The binder covers a stretch of exposed strand and neighbouring loop on a DUF4136 domain-containing protein from an unclassified Deinococcus. This surface mixes hydrophobic side chains with backbone groups available for hydrogen bonding. Every structure and outcome described here is a computed prediction, with no measurement behind it.

Target sequence: MRRLLALTALLPPTVHAAPTVRAPNLAALNQGQILCYDAIVEIDRREDAPKVRQAEEQIAAALRGLGLRAQEFDAAERCHRVLAFTFRMNNIGAPMLYKASLELQTLMAYDGDVDINVATIWDTEHWGADRQEVTPARVSALFREILTEQLQTFKDDYRSLASAGSRS

Starting design, a 77-residue minibinder: GITPEIIPLGPNEDDPDEIEVEIRFNFDDGRVVIVRVNLPIDDDYTISFEEPEDDILDIVILNETTGEEIRYRVDLR

Predicted starting complex, target first:
Amino acid sequence: MRRLLALTALLPPTVHAAPTVRAPNLAALNQGQILCYDAIVEIDRREDAPKVRQAEEQIAAALRGLGLRAQEFDAAERCHRVLAFTFRMNNIGAPMLYKASLELQTLMAYDGDVDINVATIWDTEHWGADRQEVTPARVSALFREILTEQLQTFKDDYRSLASAGSRS
Amino acid sequence: GITPEIIPLGPNEDDPDEIEVEIRFNFDDGRVVIVRVNLPIDDDYTISFEEPEDDILDIVILNETTGEEIRYRVDLR
């Protein structure tokens, strides 16, 4: 068995400090920084490039509809934050299983050579199953429905948490 | 404050010589920041963190086997 020595540094016990500044994760998106977006769609362990393009188009449209500056992720400069959609389904062979997530990720600064790592600072997740393989039309419908629902959750959360409104 | 949880997720699907580890940082206000890293499975690690200023989280992973150190900074501003 491999060992992880999980050592938690002693945080100062709550030394009667004022309430910590709430991490303004979605509220920070109002600062004019570019929000990058990315999509991964794998069905039966293979990329579905048409669905990747559909997801990218829909994510970009959703972000622009919120007034956010959106850019496709490609490791270009200035992607501090990425809204990443992942849809993975195993359809061949019963049961059909899928998991989909939409995550707001922030790139972690790395001191040294490259392993690109991210922190997830907001997410929503769906998973589901069918006892039997579903048709390609059904796959496409599930994909669109879930992507739409997760983007709506993001939009709703963004509007409720934007810094323009006090949360007092 | 921040309360960490360290959750080994098991061998990496793409590289069984690495273990995926999830670190959850639970803030007093109820927000959660999640970091996932892949670490060589045969080595021992010490994971520590600090909040040098509001909305900045520094994470240090020391490989006790090799003496190598990995430092990440998460900027939540």

At the start, the binder's third strand pairs with target Thr120 through Ile34, while Val33 and Val35 rest on target Ile121 and Met108. Its sixth strand follows the target loop, with Ile70, Tyr72 and Val74 against Met108, Tyr110, Asn117 and Ala119. Other contacts reach target Arg81 and the target's N-terminal segment.

Each candidate is compared with the template, the best design so far. All changes are in the binder.

## Candidate 1

Phe27→Tyr + Ile70→His + Tyr72→Leu ranks higher and becomes the template. On strand 6, Ile70 only packed against target Tyr110; histidine keeps that contact and adds a hydrogen bond to target Asp111. Leu72 retains target Met108 and Tyr110 but gives up Asn117. Position 27, on strand 2, has no lasting contact either way.

The pose shifts, the backbone of binder Arg71 gains a hydrogen bond to Asp111, and binder Ile34 settles against target Thr120. A polar ring plausibly suits this aromatic and acidic patch, though no change is isolated.

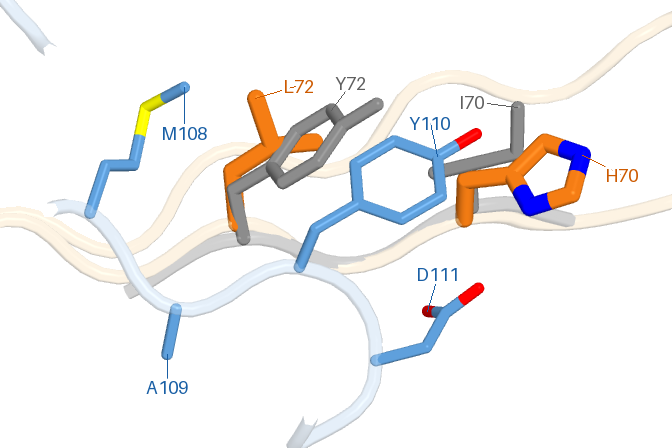
Tyr72→Leu and Ile70→His near target Met108, Ala109, Tyr110 and Asp111, with the old binder overlaid on the new pose, old side chains gray, new ones orange and target residues blue. The close-ups each come from a single predicted structure, whose polar contacts are dashed; the discussion ignores those that don't recur across predictions.

## Candidate 2

For Ile2→Leu + Arg24→Ile + Thr46→Trp, the predicted effect is strongly negative. The binder cannot be placed reliably. Arg24, on strand 2, only grazed target Thr20, and the other positions, on strands 1 and 4, had no regular partner, so the old contacts do not explain the drop.

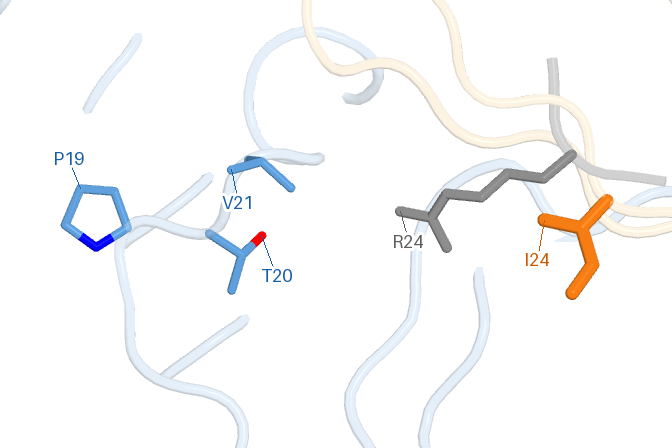
Arg24→Ile beside target Pro19, Thr20 and Val21.

## Candidate 3

Val33→Ala + Ile47→Met + His70→Phe ranks far lower. Its position on the target is uncertain. Phenylalanine keeps a ring at 70 but cannot make histidine's hydrogen bond to target Asp111. Alanine shortens a strand 3 side chain that brushed target Ala119, Thr120 and Ile121, while Ile47, on strand 4, had no stable contact. Either of those losses could contribute.

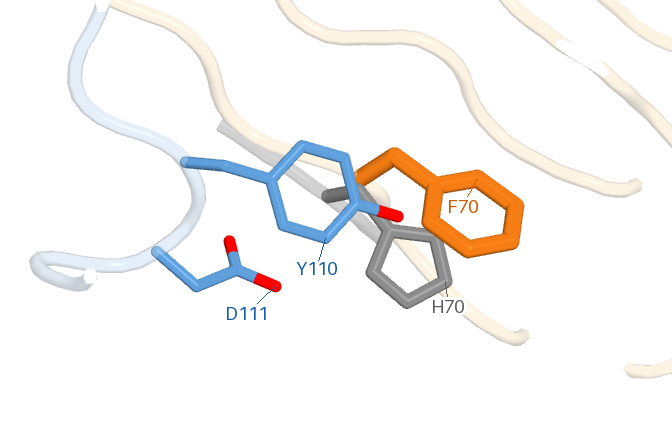
His70→Phe near target Tyr110 and Asp111, with the candidate overlaid on the template's pose.

## Candidate 4

The predicted effect of Ile6→Leu + Phe49→Tyr + His70→Glu is negative. Leu6, on strand 1, newly meets target Leu5, and Tyr49, on strand 4, gains packing and backbone pairing with target Arg3. However, Glu70 only skims target Tyr110, and both it and binder Arg71 lose a hydrogen bond to target Asp111. An acid beside an acid is a likely liability that the N-terminal contacts do not seem to offset.

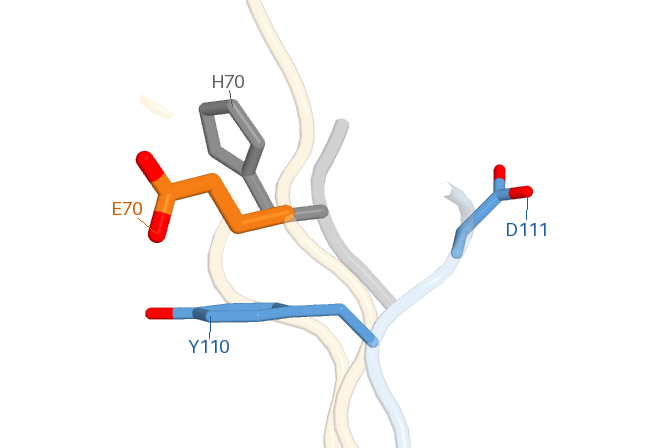
His70→Glu beside target Tyr110 and Asp111.

## Candidate 5

Pro4→Met + Tyr27→Phe + Leu72→Tyr ranks lower. No dependable pose emerges. Leu72 lay against target Met108 and Tyr110, whereas positions 4 and 27, on strands 1 and 2, had no settled contact. Tyrosine fitted at 72 in the starting design, so it may be less suitable alongside His70, but the change at 4 confounds the comparison.

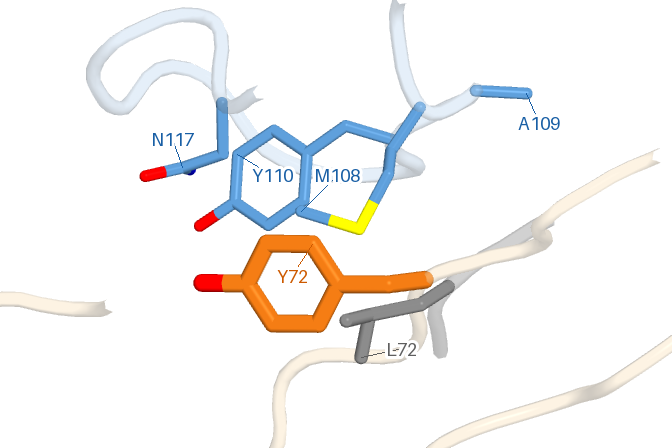
Leu72→Tyr among target Met108, Ala109, Tyr110 and Asn117.

## Candidate 6

With Thr46→Ile + Phe49→Tyr + Glu53→Asp + His70→Lys, the design ranks lower. On strand 4, Ile46 finds no partner and Tyr49 just brushes target Arg3; loop position 53 stays out of contact. Lys70 loses histidine's hold on target Tyr110 and Asp111, and binder Arg71 loses a hydrogen bond to Asp111. Opposite charge alone appears insufficient here, perhaps because a flexible chain cannot pack like a ring.

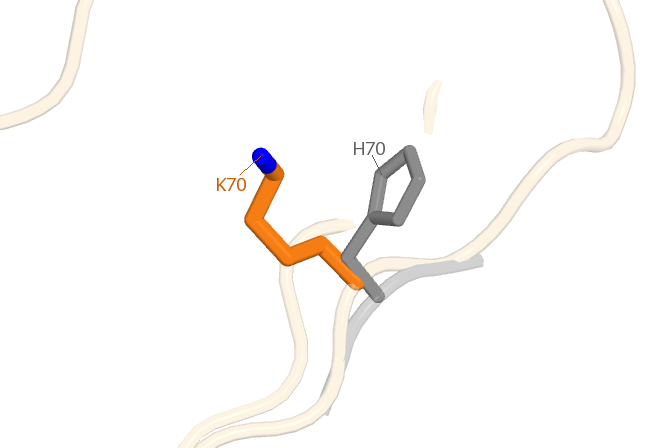
His70→Lys, with the old binder overlaid on the new pose and no target residue near enough to draw.

## Candidate 7

Val21→Phe + Arg31→Gln + Tyr45→Ile + His70→Ile has a strongly negative predicted effect. The placement is unreliable. Arg31, on strand 3, lay against target Pro24 and Asn25, which the shorter glutamine may cover less well, and isoleucine cannot hydrogen-bond to target Asp111. Positions 21 and 45, on strands 2 and 4, had no steady contact but could affect the binder's fold.

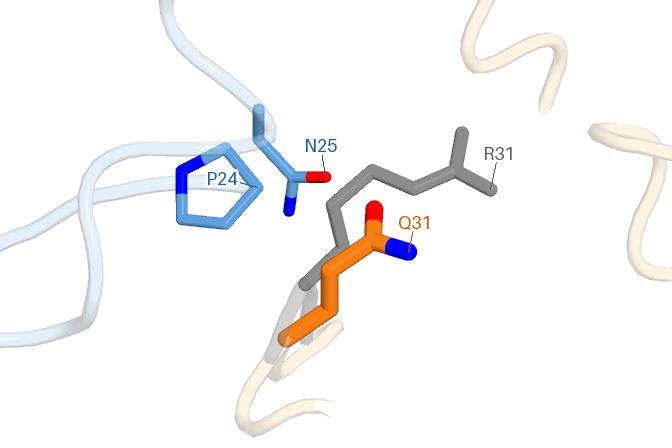
Arg31→Gln beside target Pro24 and Asn25.

## Candidate 8

Val21→Pro + Phe49→Trp + Leu72→Gln + Asp75→Thr ranks far lower. Again the pose is unresolved. Glutamine puts a polar group where leucine packed on target Met108 and Tyr110. Asp75, on strand 6, bonded to target Arg81 through its backbone, which threonine could in principle also do. Positions 21 and 49 had no regular contact, but proline removes a backbone hydrogen-bond donor and may disrupt strand 2.

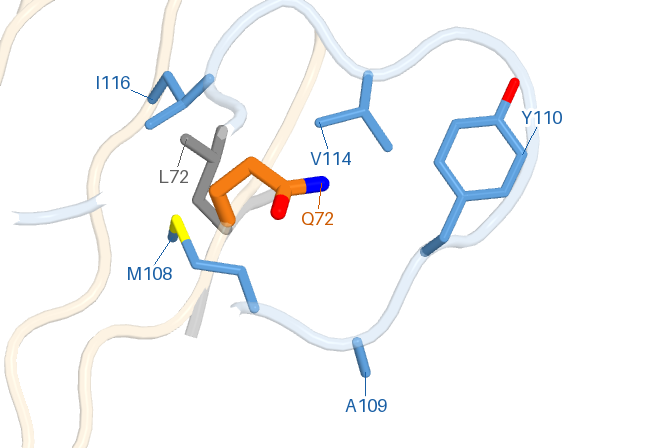
Leu72→Gln among target Met108, Ala109, Tyr110, Val114 and Ile116.

## Candidate 9

The outcome predicted for Pro4→Met + Val32→Thr + Val37→Phe + His70→Ile is negative. Met4 stays out of contact. On strand 3, Thr32 preserves the backbone bond to target Asn25, Phe37 newly reaches target Met108, and Val35 meets target Ala119 as the pose shifts. Ile70 keeps target Tyr110 but loses Asp111, as does the backbone pairing of binder Arg71. Extra hydrophobic packing seems not to replace those polar links.

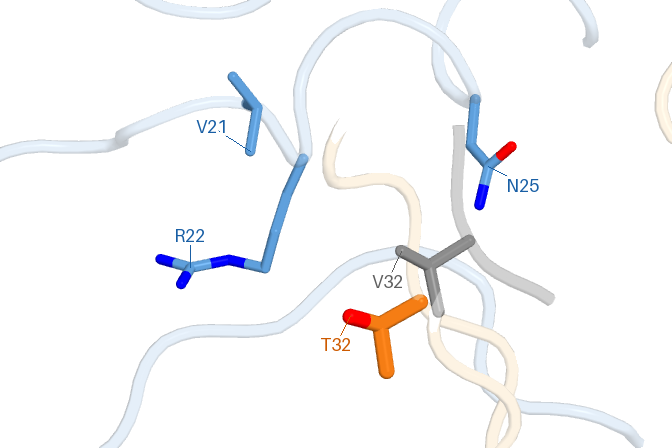
Val32→Thr near target Val21, Arg22 and Asn25.

## Candidate 10

Arg73→Gln, on strand 6, ranks lower. Its backbone pairing with target Ala109 survives, although the pose shifts. The side chain evidently matters, possibly through its positive charge, but the contacts do not show how.

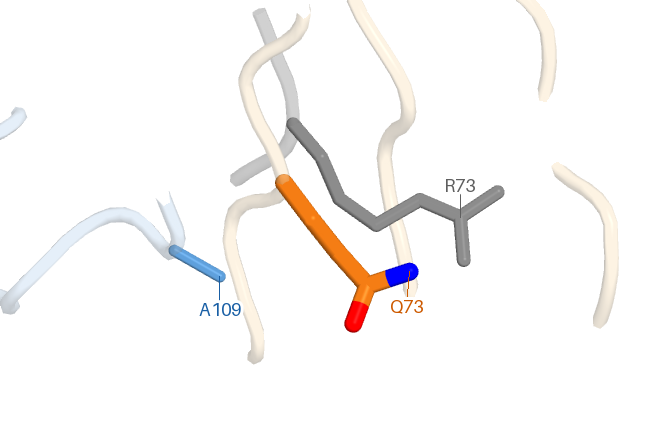
Arg73→Gln beside target Ala109.

## Candidate 11

For Gly30→Phe + Arg31→Ala + Arg71→Tyr + Leu72→Phe, the predicted effect is strongly negative. No trustworthy placement results. Alanine removes most of the side chain that covered target Pro24 and Asn25. Aromatic rings replace Arg71, whose backbone bonded to target Asp111, and Leu72, which packed on target Met108 and Tyr110. Gly30 had no lasting contact, but may supply flexibility at the start of strand 3. The causes cannot be separated.

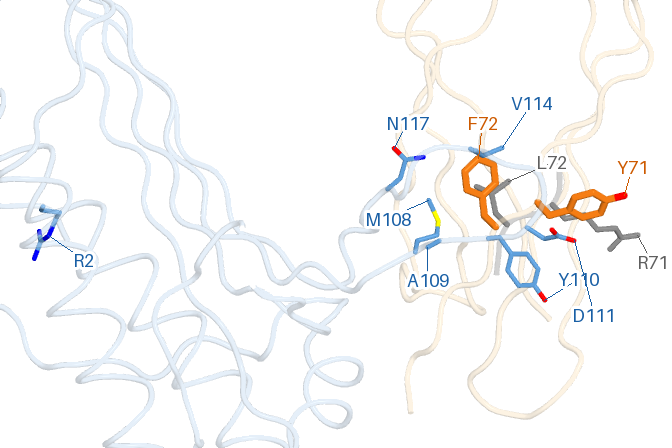
Leu72→Phe and Arg71→Tyr with target Arg2, Met108, Ala109, Tyr110, Asp111, Val114 and Asn117.

## Candidate 12

Glu5→Val has a positive predicted effect and is carried into the template. Neither residue makes a steady target contact from this strand 1 position, though the pose shifts. Valine favors strands and removes a negative charge, so an indirect benefit is conceivable; the contacts offer no explanation.

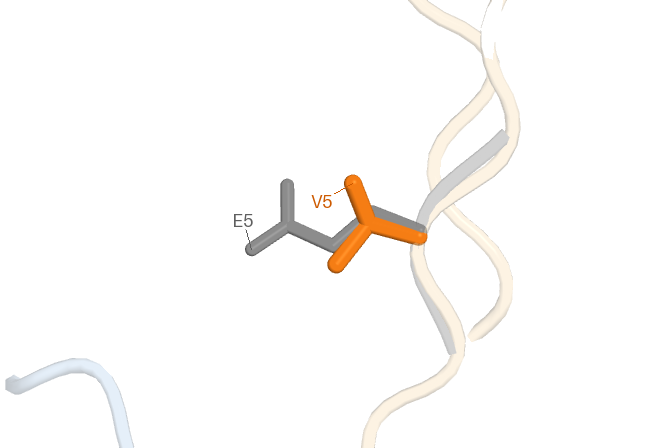
Glu5→Val, with the old binder overlaid on the new pose and no target residue within drawing distance.

## Candidate 13

Arg71→Lys ranks lower. Arginine's backbone hydrogen bonds to target Asp111 give way to glancing contact with target Ala109, Tyr110 and Asp111 in a shifted pose. Since the charge is conserved, arginine's shape may help hold this part of strand 6 in place.

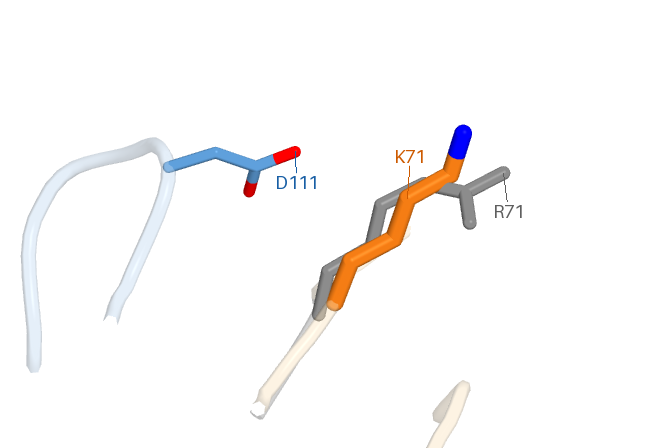
Arg71→Lys near target Asp111, with the old binder overlaid on the new pose.

## Candidate 14

Val32→Ala + Ile47→Leu + Ser48→Lys + Leu72→Phe ranks far lower. Ala32 keeps the backbone bond to target Asn25. On strand 4, position 47 loses its light touch on target Ala6 and Leu7, and position 48 its packing on target Leu5. Phe72 still meets target Met108 and Tyr110, but the pose shifts: binder His70 loses Tyr110 and Asp111, and binder Arg71 loses a bond to Asp111. The larger ring may displace its neighbours, though it is not tested alone.

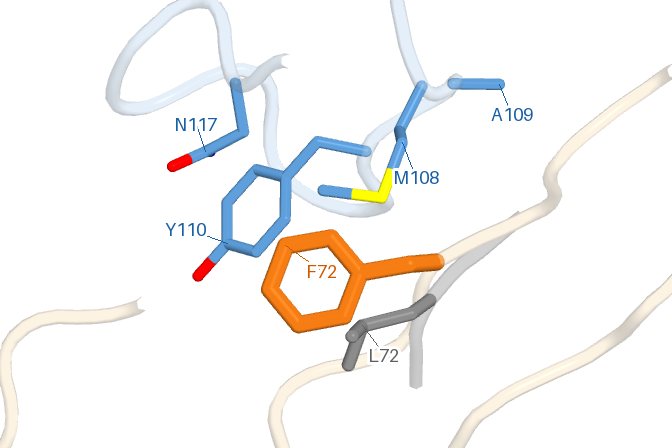
Leu72→Phe among target Met108, Ala109, Tyr110 and Asn117.

## Candidate 15

The predicted effect of Pro52→Ala is strongly negative. This loop position has no stable target contact before or after, yet the pose moves. The contacts leave this unexplained; proline's rigidity may help shape the binder.

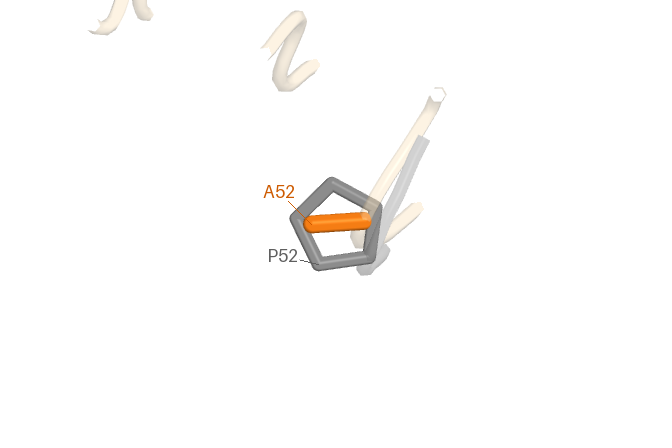
Pro52→Ala, with the old binder overlaid on the new pose and no target residue close enough to show.

## Candidate 16

Ile7→Arg + Glu53→Asp + Arg73→Lys + Arg77→Tyr ranks far higher and becomes the template. Lys73 keeps the backbone pairing with target Ala109, and Tyr77, at the binder's tail, keeps the backbone bond to target Arg81. Asp53 stays out of contact, while Arg7, previously an isoleucine with no partner, brings strand 1 near the like charge of target Lys99.

As the pose shifts, binder Arg24 forms a salt bridge with target Asp123 and binder Ile34 packs against it, while binder Asp75 loses its bond to Arg81. The new Asp123 contacts may explain the gain, as may removing a positive charge near Arg81, but no single change can take the credit.

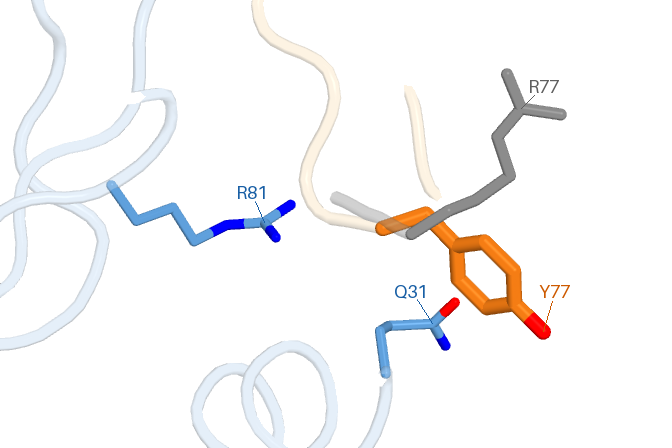
Arg77→Tyr beside target Gln31 and Arg81.

## Candidate 17

With Asp55→Asn + Lys73→Arg + Tyr77→Arg, the predicted effect is negative. The backbone bonds to target Ala109 and Arg81 persist, and loop position 55 remains without a partner. Binder Arg7 moves away from target Lys99, but binder Ile34 loses target Asp123 and binder Arg24 approaches the like charge of target Arg22. This hints that Lys73 or Tyr77 supports the template's pose, although Asn55 could also be responsible.

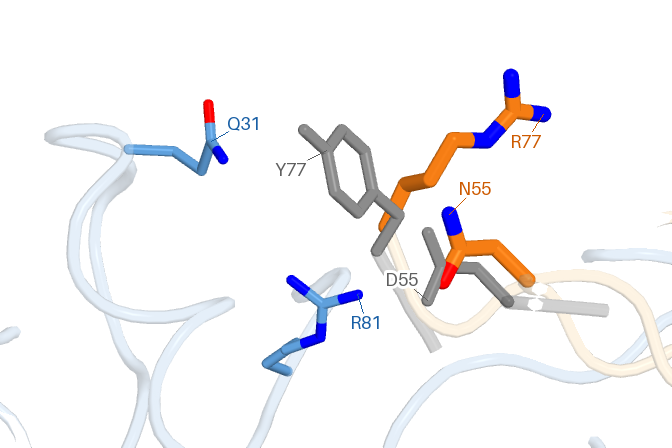
Tyr77→Arg and Asp55→Asn, shown with target Gln31 and Arg81.

## Candidate 18

Asp29→Glu ranks lower. Both loop residues merely graze target Arg22 and Pro24, so the contacts do not account for the difference. The shorter aspartate may better suit the binder's turn.

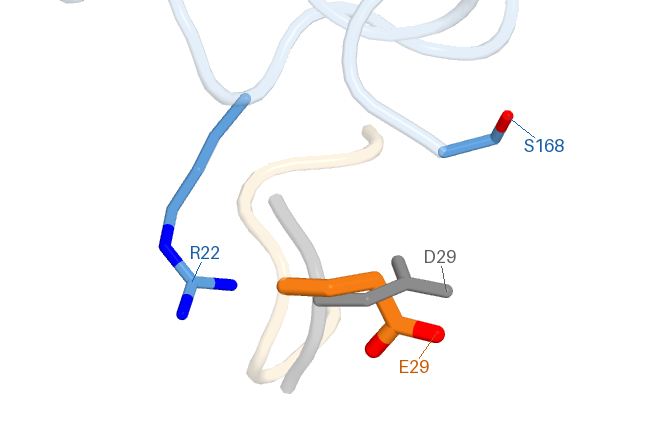
Asp29→Glu with target Arg22 and Ser168.

## What the target favors

Candidate 16 is the best overall, ranking far above the start with a confidently predicted interface. It carries Glu5→Val + Ile7→Arg + Phe27→Tyr + Glu53→Asp + Ile70→His + Tyr72→Leu + Arg73→Lys + Arg77→Tyr.

Final design: GITPVIRPLGPNEDDPDEIEVEIRFNYDDGRVVIVRVNLPIDDDYTISFEEPDDDILDIVILNETTGEEHRLKVDLY

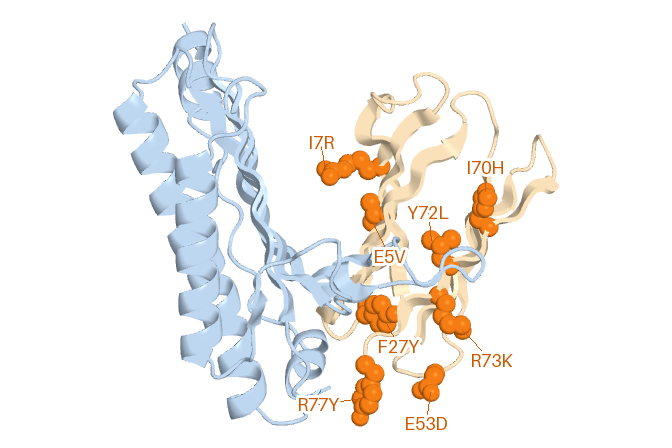
The final complex, with the target pale blue, the binder pale orange and side chains that differ from the start as orange spheres.

The predictions favor a binder that pairs its backbone with target Ala109, Asp111 and Thr120, with further backbone bonds to target Asn25 and Arg81. Binder position 70 appears to need a ring that can hydrogen-bond, as histidine does at target Tyr110 and Asp111. Arginine is preferred to lysine at 71, and a basic residue seems useful at 73.

Aliphatic binder residues Val35, Leu72, Val74 and Leu76 cover target Met108, Tyr110, Ala119 and Ile121, with Ile34 on target Thr120 and Asp123. Around them, binder Arg24 and Arg36 form salt bridges with target Asp123 and Glu103, and binder Arg31 lies on target Pro24 and Asn25.

The predictions also favor keeping binder Val5, Asp29 and Pro52, despite their scant contact. They discourage replacing His70, putting aromatic or polar residues at 72 alongside it, and trading the Asp111 hydrogen bonds for packing elsewhere, though these cautions rest mostly on combined changes.